Mutating a nanobody against flagellar FliJ

The target is the flagellar protein FliJ from Dyadobacter, or possibly one domain of it. The site is a largely helical surface that mixes hydrophobic, polar and charged side chains.

Target sequence: MSNIHLYRQEYIRLLWVHTQQVSSLSAKVTEQRRALKLQQKRRIQSSGMLLGLVKKAFLKFTYISKLRELNQAFELDQAKLISMQQEELRKLKSSWESKYALIGGPLFQAS

Starting nanobody: EVQLVESGGGLVQAGGSLRLSCVASGIDISIYGLAWYRQPPGNERDWVATIIEDFTKYADSVKGRFTVSRDNAKNTLYLQMNSLEPEDTATYYCWDHENFIWGQGTLVTVSS

Here is the predicted structure of the unmutated complex.
Amino acid sequence: MSNIHLYRQEYIRLLWVHTQQVSSLSAKVTEQRRALKLQQKRRIQSSGMLLGLVKKAFLKFTYISKLRELNQAFELDQAKLISMQQEELRKLKSSWESKYALIGGPLFQAS
Amino acid sequence: EVQLVESGGGLVQAGGSLRLSCVASGIDISIYGLAWYRQPPGNERDWVATIIEDFTKYADSVKGRFTVSRDNAKNTLYLQMNSLEPEDTATYYCWDHENFIWGQGTLVTVSS
């Protein structure tokens, strides 16, 4: 009973940490997108009333390009996070199987 | 193959209630960590609730209004949503912490 409860505590703690990491990454990209949009507004405002169609198209194109780069970086960060989380979960399960065998108690037997 | 299928979304007025379902196949939800996330229009997915065996936890924005539960016989995860607000409008996704699999999502629209 105590070994299965200790495993459950570590498992729950790890998955909670993983949940917070995912939420934090999502919050970061949301703020980065907001900051980029504000920067775009300031560029348009500082250009004044003489902003021609060519310059409007250029500012829009560069904004969209920067947003695409930001989104691509976020996708890569998500993939890295998932890969790291998968490895951490694998290590937790492997560590408990090894530790339980050394102690000689049945981790997964009914109690 | 692990598969998650959400359902129960729809249009509801503010103050109303909905219950979402996530039917799992290929896993035993009684021993797996599962979660609900939501994606508001134009935003990224936000965490809503987690259930891992007996452990449940909720985002502050939904605490007291949403309840996660499961029916092990039906291999189904539920999200009971009460006192719905317009800011709860989103596509709701079921997430499998073990296999890193999302469902397809179910749209919830809360009108004022």
């Amino acid at each position: 009973m105590s070994n299965i409860h200790l495993y459950r505590q570590e498992y729950i703690r790890l998955l909670w940490v993983h949940t917070q990491q995912v939420s934090s990454l999502s919050a970061k990209v949301t703020e980065q997108r907001r900051a980029l949009k504000l920067q775009q507004k300031r560029r348009i405002q500082s250009s004044g009333m003489l902003l021609g169609l060519v310059k409007k198209a250029f500012l829009k194109f560069t904004y969209i390009s920067k947003l695409r780069e930001l989104n691509q970086a976020f996708e890569l960060d998500q993939a890295k996070l998932i890969s790291m989380q998968q490895e951490e979960l694998r290590k937790l399960k492997s560590s408990w199987e090894s530790k339980y065998a050394l102690i000689g108690g049945p981790l997964f037997q009914a109690s | 193959e692990v598969q998650l299928v959400e359902s129960g979304g729809g249009l509801v007025q503010a103050g109303g209630s909905l219950r979402l379902s996530c039917v799992a196949s290929g896993i035993d939800i009684s021993i797996y960590g599962l979660a609900w996330y939501r994606q508001p229009p134009g935003n990224e997915r936000d965490w809503v609730a987690t259930i891992i065996e007996d452990f449940t936890k909720y985002a502050d924005s939904v605490k007291g209004r949403f309840t996660v539960s499961r029916d092990n016989a039906k291999n189904t995860l539920y999200l009971q949503m009460n006192s719905l607000e317009p800011e709860d409008t989103a596509t709701y996704y079921c997430w499998d912490h073990e296999n890193f699999i999302w469902g397809q999502g179910t749209l919830v629209t809360v009108s004022s």

Structures and outcomes are computed rather than measured, each effect coming from a comparison of predicted interfaces. Numbering is sequential along each chain rather than by antibody convention. Mutated residues belong to the binder, and the residues they touch belong to the target.

The first step changes isoleucine 31 to phenylalanine, lysine 57 to phenylalanine and phenylalanine 100 to alanine. Ile31 in CDR1 grazes Tyr11, Lys57 in CDR2 rests on Trp16, and Phe100 in CDR3 covers Ile82, Gln85 and Gln86. The variant is predicted to bind about as strongly, so the start remains the working design. Phe31 finds no steady partner, Phe57 meets Ile12, and Ala100 keeps only Gln86. New hydrogen bonds from binder His97 to His18 and Gln86 may offset the lost packing.

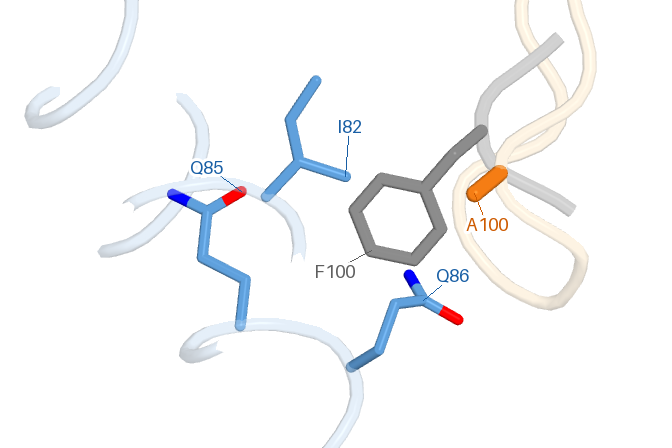
Phenylalanine 100 to alanine near target Ile82, Gln85 and Gln86, with the old side chain gray, the new orange and target residues blue. Here and below, any dashes link polar atoms that lie close in one sampled model; some don't hold up in repeat predictions, and the text doesn't count them.

Next come isoleucine 31 to tyrosine, phenylalanine 55 to tyrosine, glutamate 98 to threonine and phenylalanine 100 to isoleucine. Phe55 in CDR2 touches Ile12, while Glu98 in CDR3 hydrogen-bonds to Tyr11 and forms a salt bridge with Lys93. For this binder, the set hinders predicted binding. The variant cannot be placed reliably, so contacts offer no explanation.

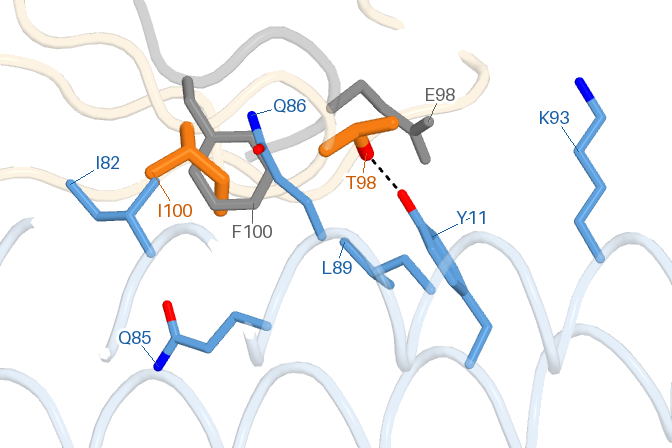
Phenylalanine 100 to isoleucine and glutamate 98 to threonine, near target Tyr11, Gln86 and Lys93.

The third step changes isoleucine 31 to leucine, lysine 57 to leucine and phenylalanine 100 to alanine, revisiting the contacts with Tyr11, Trp16 and the Ile82 patch. Engineered into the working design, these mutations tighten modelled binding and are kept. Leu31 reaches Phe108, Leu57 meets Thr19, and Ala100 touches Gln86. The binder shifts, giving up some packing on Tyr11, Ile12 and Trp16 while its framework Asn43 hydrogen-bonds to Asn71. Since the first step also had Ala100, the leucine pair appears to fit better than the bulkier phenylalanines.

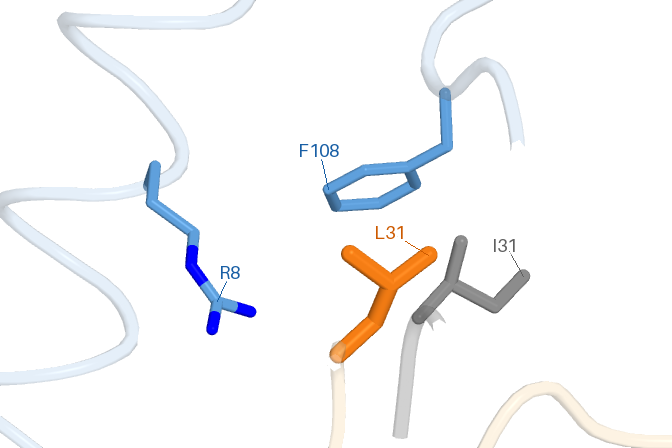
Isoleucine 31 to leucine, near target Arg8 and Phe108.

The fourth step combines leucine 31 to isoleucine, alanine 59 to valine and tryptophan 95 to phenylalanine. Leu31 touches Phe108, Ala59 has no steady partner, and Trp95 lies against Ile82. All told, the variant is expected to bind more weakly. Phe95 retains Ile82, but Ile31 only brushes Arg8 and Tyr11, as Val59 does Ser26. Losing Phe108 may contribute, as may binder His97 losing Leu89 and its backbone hydrogen bond with Gln86.

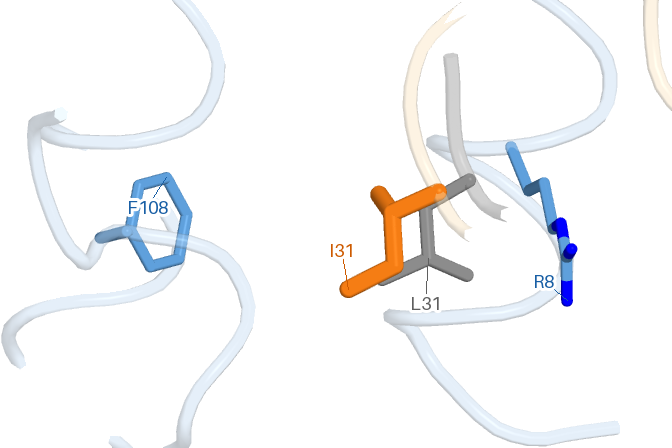
Leucine 31 to isoleucine, near target Arg8 and Phe108.

The fifth step changes threonine 50 to serine, glutamate 53 to tyrosine, tryptophan 95 to isoleucine and glutamate 98 to histidine. Thr50 touches Thr19, Trp95 touches Ile82, and the glutamates pair with Arg8 and Lys93. Owing to these mutations, the modelled complex weakens greatly. Its geometry is uncertain, though removing both salt bridges is a plausible cost.

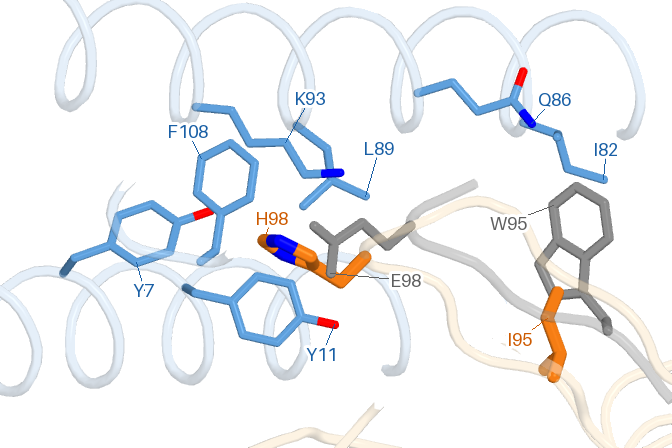
Glutamate 98 to histidine and tryptophan 95 to isoleucine, near target Tyr11, Ile82 and Lys93.

Then come leucine 31 to tryptophan, threonine 50 to tyrosine, phenylalanine 55 to valine and glutamate 98 to glutamine. The old residues meet Phe108, Thr19, Trp16 (lightly), and Tyr11 and Lys93, respectively. The combination seems to hurt predicted binding badly. No dependable arrangement emerges, so crowding by the two larger rings is only a guess.

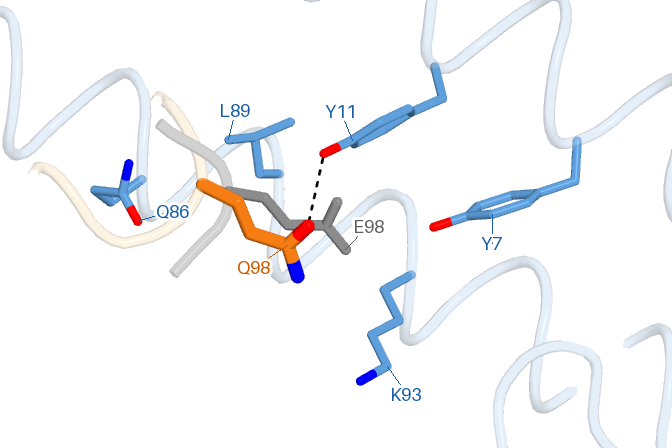
Glutamate 98 to glutamine, near target Tyr11 and Lys93.

The seventh step changes leucine 31 to phenylalanine, beside Phe108, and glutamate 98 to threonine, beside Tyr11 and Lys93. This variant is predicted to bind more strongly and becomes the working design. Phe31 lies against Arg8, whose flat, positive end can suit an aromatic ring. Thr98 keeps the packing and hydrogen bond with Tyr11, suggesting that the Lys93 salt bridge is dispensable here. Neither mutation earns sole credit, and Thr98 fared worse with its second-step companions.

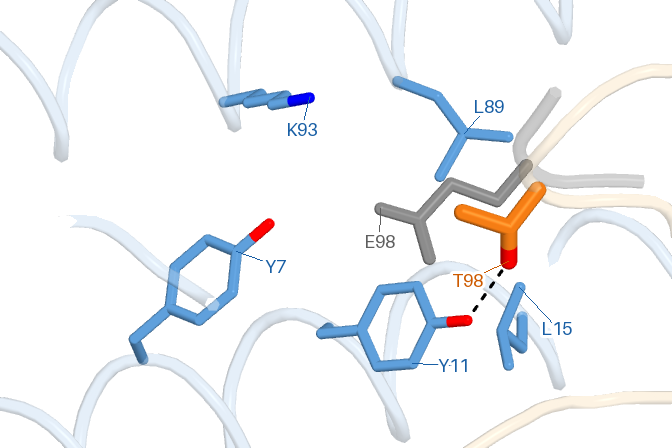
Glutamate 98 to threonine, near target Tyr11 and Lys93.

The eighth step combines phenylalanine 31 to methionine, threonine 50 to lysine, isoleucine 52 to glutamate and threonine 56 to alanine. Phe31 touches Arg8, Thr50 touches Thr19, Ile52 nestles among Ile12, Leu15 and Trp16, and Thr56 skims Trp16. For this binder, the set severely hinders computed binding. Placement is unreliable, but introducing charges against a largely hydrophobic patch is probably costly.

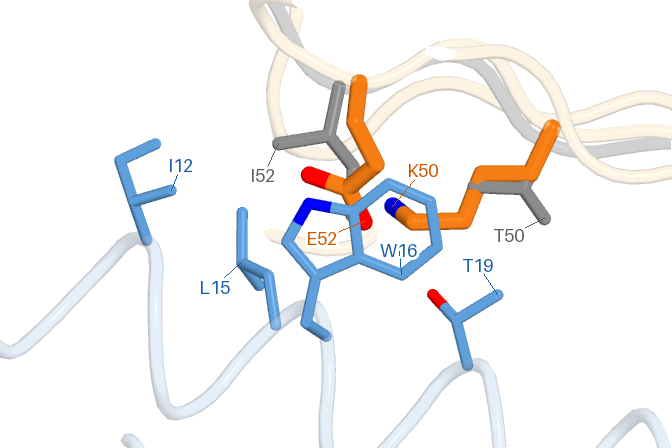
Isoleucine 52 to glutamate and threonine 50 to lysine, overlaid on the earlier pose near target Ile12, Leu15, Trp16 and Thr19.

The ninth step changes glycine 26 to leucine, phenylalanine 55 to valine and alanine 100 to valine. Gly26 has no steady contact, Phe55 now rests on Trp16, and Ala100 grazes Gln86. In the working design, these mutations sharply loosen predicted binding. Leu26 stays unengaged and the valines touch Trp16 and Gln86. Binder His97 again loses its backbone hydrogen bond with Gln86, which may explain part of the decline.

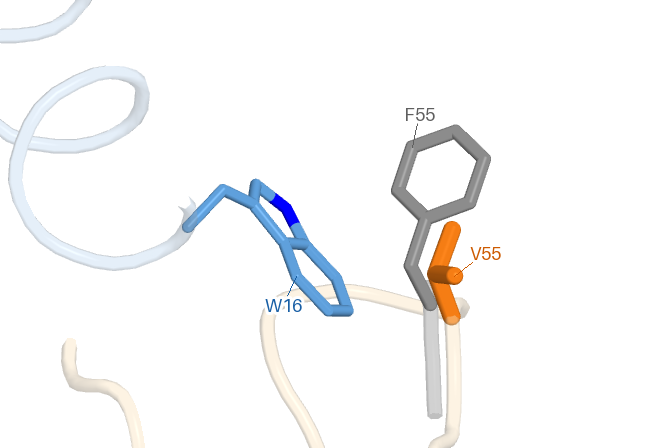
Phenylalanine 55 to valine, near target Trp16.

The tenth step brings glycine 26 to aspartate, phenylalanine 31 to tyrosine, phenylalanine 55 to glutamate and tryptophan 95 to histidine. Gly26 is unengaged, the phenylalanines meet Arg8 and Trp16, and Trp95 brushes Ile82 and Gln86. All told, the variant is expected to bind more strongly, and it is carried forward. Tyr31 makes a backbone hydrogen bond with Arg8 and lies against loop residues Phe108 and Gln109. Glu55 retains Trp16, while Asp26 and His95 lack steady partners. Binder Asp46 gains a hydrogen bond to target Ser26 and contact with Phe74, and binder His97 settles against His18. The benefit may thus be spread across the interface.

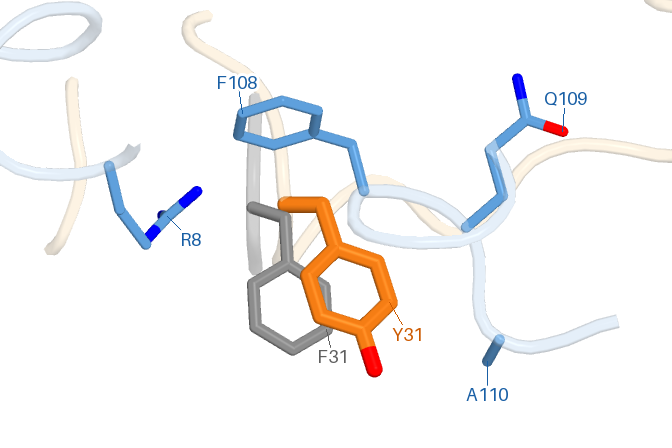
Phenylalanine 31 to tyrosine, near target Arg8, Phe108 and Gln109.

Next are tyrosine 31 to tryptophan, tyrosine 32 to tryptophan and glutamate 53 to glycine. Both tyrosines contact Phe108 and Gln109, with Tyr32 hydrogen-bonding to the latter, and Glu53 pairs with Arg8. With these mutations, the modelled complex weakens. Trp31 moves to Arg8, Tyr11 and Leu107, Trp32 merely skims Tyr11 and Ala110, and Gly53 disengages. The lost hydrogen bonds and salt bridge probably outweigh the new packing.

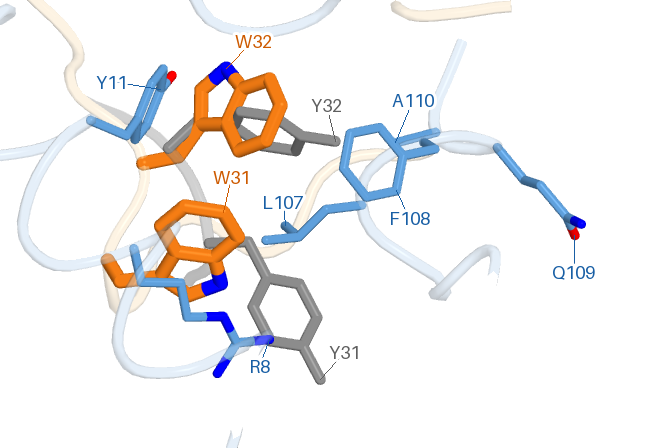
Tyrosines 31 and 32 to tryptophan, near target Arg8, Tyr11, Phe108 and Gln109.

The twelfth step restores starting residues: tyrosine 31 to isoleucine, glutamate 55 to phenylalanine, leucine 57 to lysine and threonine 98 to glutamate. Tyr31 holds Arg8 and the loop, Glu55 and Leu57 share Trp16, Leu57 also touches Thr19, and Thr98 meets Tyr11. The reversion seems to hurt predicted binding greatly. Glu98 regains Lys93 and Phe55 regains Ile12, but Ile31 lacks the loop contacts and Lys57 lacks Thr19. The binder also shifts, breaking its Asn43 bond to Asn71, and these losses apparently dominate.

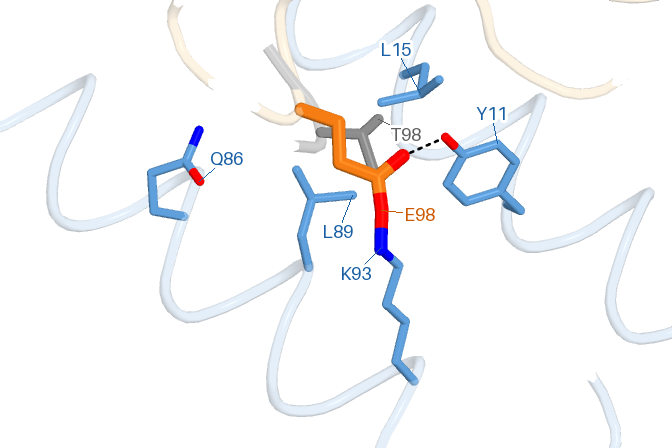
Threonine 98 to glutamate, near target Tyr11 and Lys93.

The thirteenth step changes glutamate 55 to isoleucine, threonine 56 to arginine and histidine 97 to tyrosine. The first two border Trp16, while His97 hydrogen-bonds to His18 and Gln86 and touches Gln85 and Leu89. The variant is predicted to bind far less strongly. Ile55 keeps Trp16, Arg56 has no steady partner, and Tyr97 makes only glancing contacts. Its larger ring probably cannot reproduce histidine's hydrogen-bonding geometry.

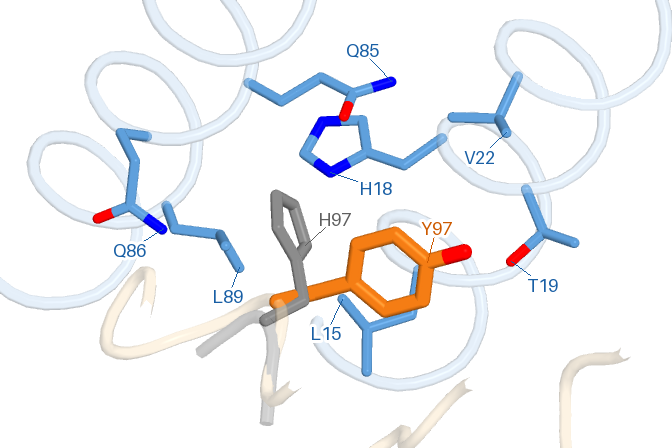
Histidine 97 to tyrosine, near target His18, Gln85, Gln86 and Leu89.

Tyrosine 31 to arginine, tyrosine 32 to phenylalanine and isoleucine 52 to methionine follow, altering the contacts with the loop and with Ile12, Leu15 and Trp16. For this binder, they greatly hinder modelled binding. Met52 keeps the same partners, but Arg31 approaches the like-charged Arg8, and Phe32, lacking a hydroxyl, leaves Gln109 for Leu107. Repulsion and lost hydrogen bonds are likely contributors.

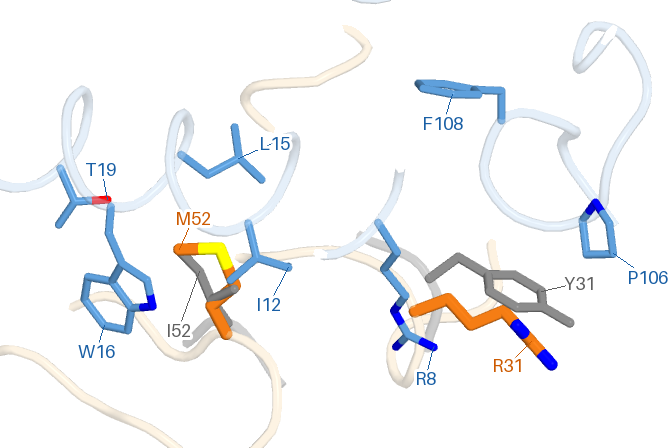
Isoleucine 52 to methionine and tyrosine 31 to arginine, near target Arg8, Ile12, Leu15 and Trp16.

The fifteenth step pairs isoleucine 52 to methionine, on that hydrophobic patch, with asparagine 99 to threonine, where there is no steady contact. Owing to the pair, the computed complex weakens sharply and has no trustworthy arrangement. The patch may prefer branched isoleucine to flexible methionine, although Thr99 could also be responsible.

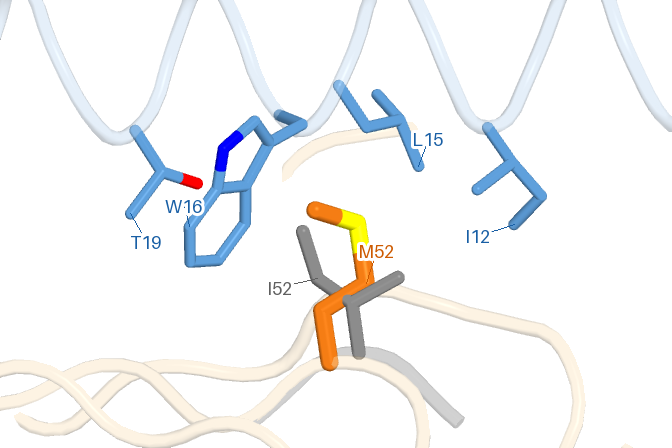
Isoleucine 52 to methionine, near target Ile12, Leu15 and Trp16.

The sixteenth step changes tyrosine 32 to aspartate and leucine 57 to phenylalanine. Tyr32 holds Phe108 and Gln109, and Leu57 spans Trp16 and Thr19. Together they seem to hurt predicted binding severely. The new contacts are uncertain, but aspartate may be too short for the loop, or phenylalanine too bulky for leucine's place.

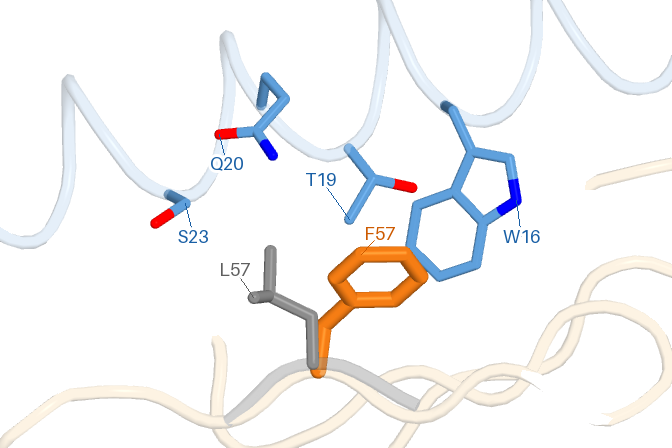
Leucine 57 to phenylalanine, overlaid on the earlier pose near target Trp16 and Thr19.

The best design is that of the tenth step, with a confidently modelled interface and far better predicted binding than the start. It carries Asp26, Tyr31, Glu55, Leu57, His95, Thr98 and Ala100.

Final sequence: EVQLVESGGGLVQAGGSLRLSCVASDIDISYYGLAWYRQPPGNERDWVATIIEDETLYADSVKGRFTVSRDNAKNTLYLQMNSLEPEDTATYYCHDHTNAIWGQGTLVTVSS

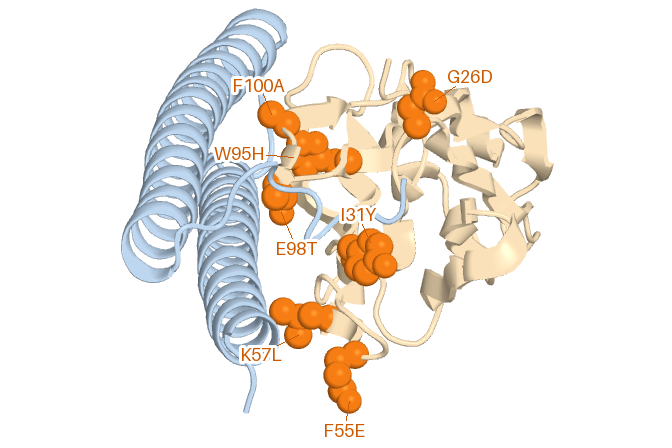
The final complex, with the target pale blue, the binder pale orange and side chains that differ from the start as orange spheres.

Because mutations always came in groups, preferences at single positions are inferences. The predictions favor tyrosines at binder positions 31 and 32 against the target's Phe108 and Gln109, and an acidic Glu53 opposite Arg8. Across target Ile12, Leu15, Trp16 and Thr19, they favor aliphatic Ile52 and Leu57 beside a compact Thr50. In CDR3 they favor His97 bridging His18 and Gln86, a hydrogen-bonding partner for Tyr11 at 98, and a small residue at 100. Framework Asn43 and Asp46 add hydrogen bonds to Asn71 and Ser26. The predictions disfavor positive charge near Arg8, charges at binder positions 50 and 52, tryptophan in place of the CDR1 tyrosines, and changes that break the hydrogen bonds of His97.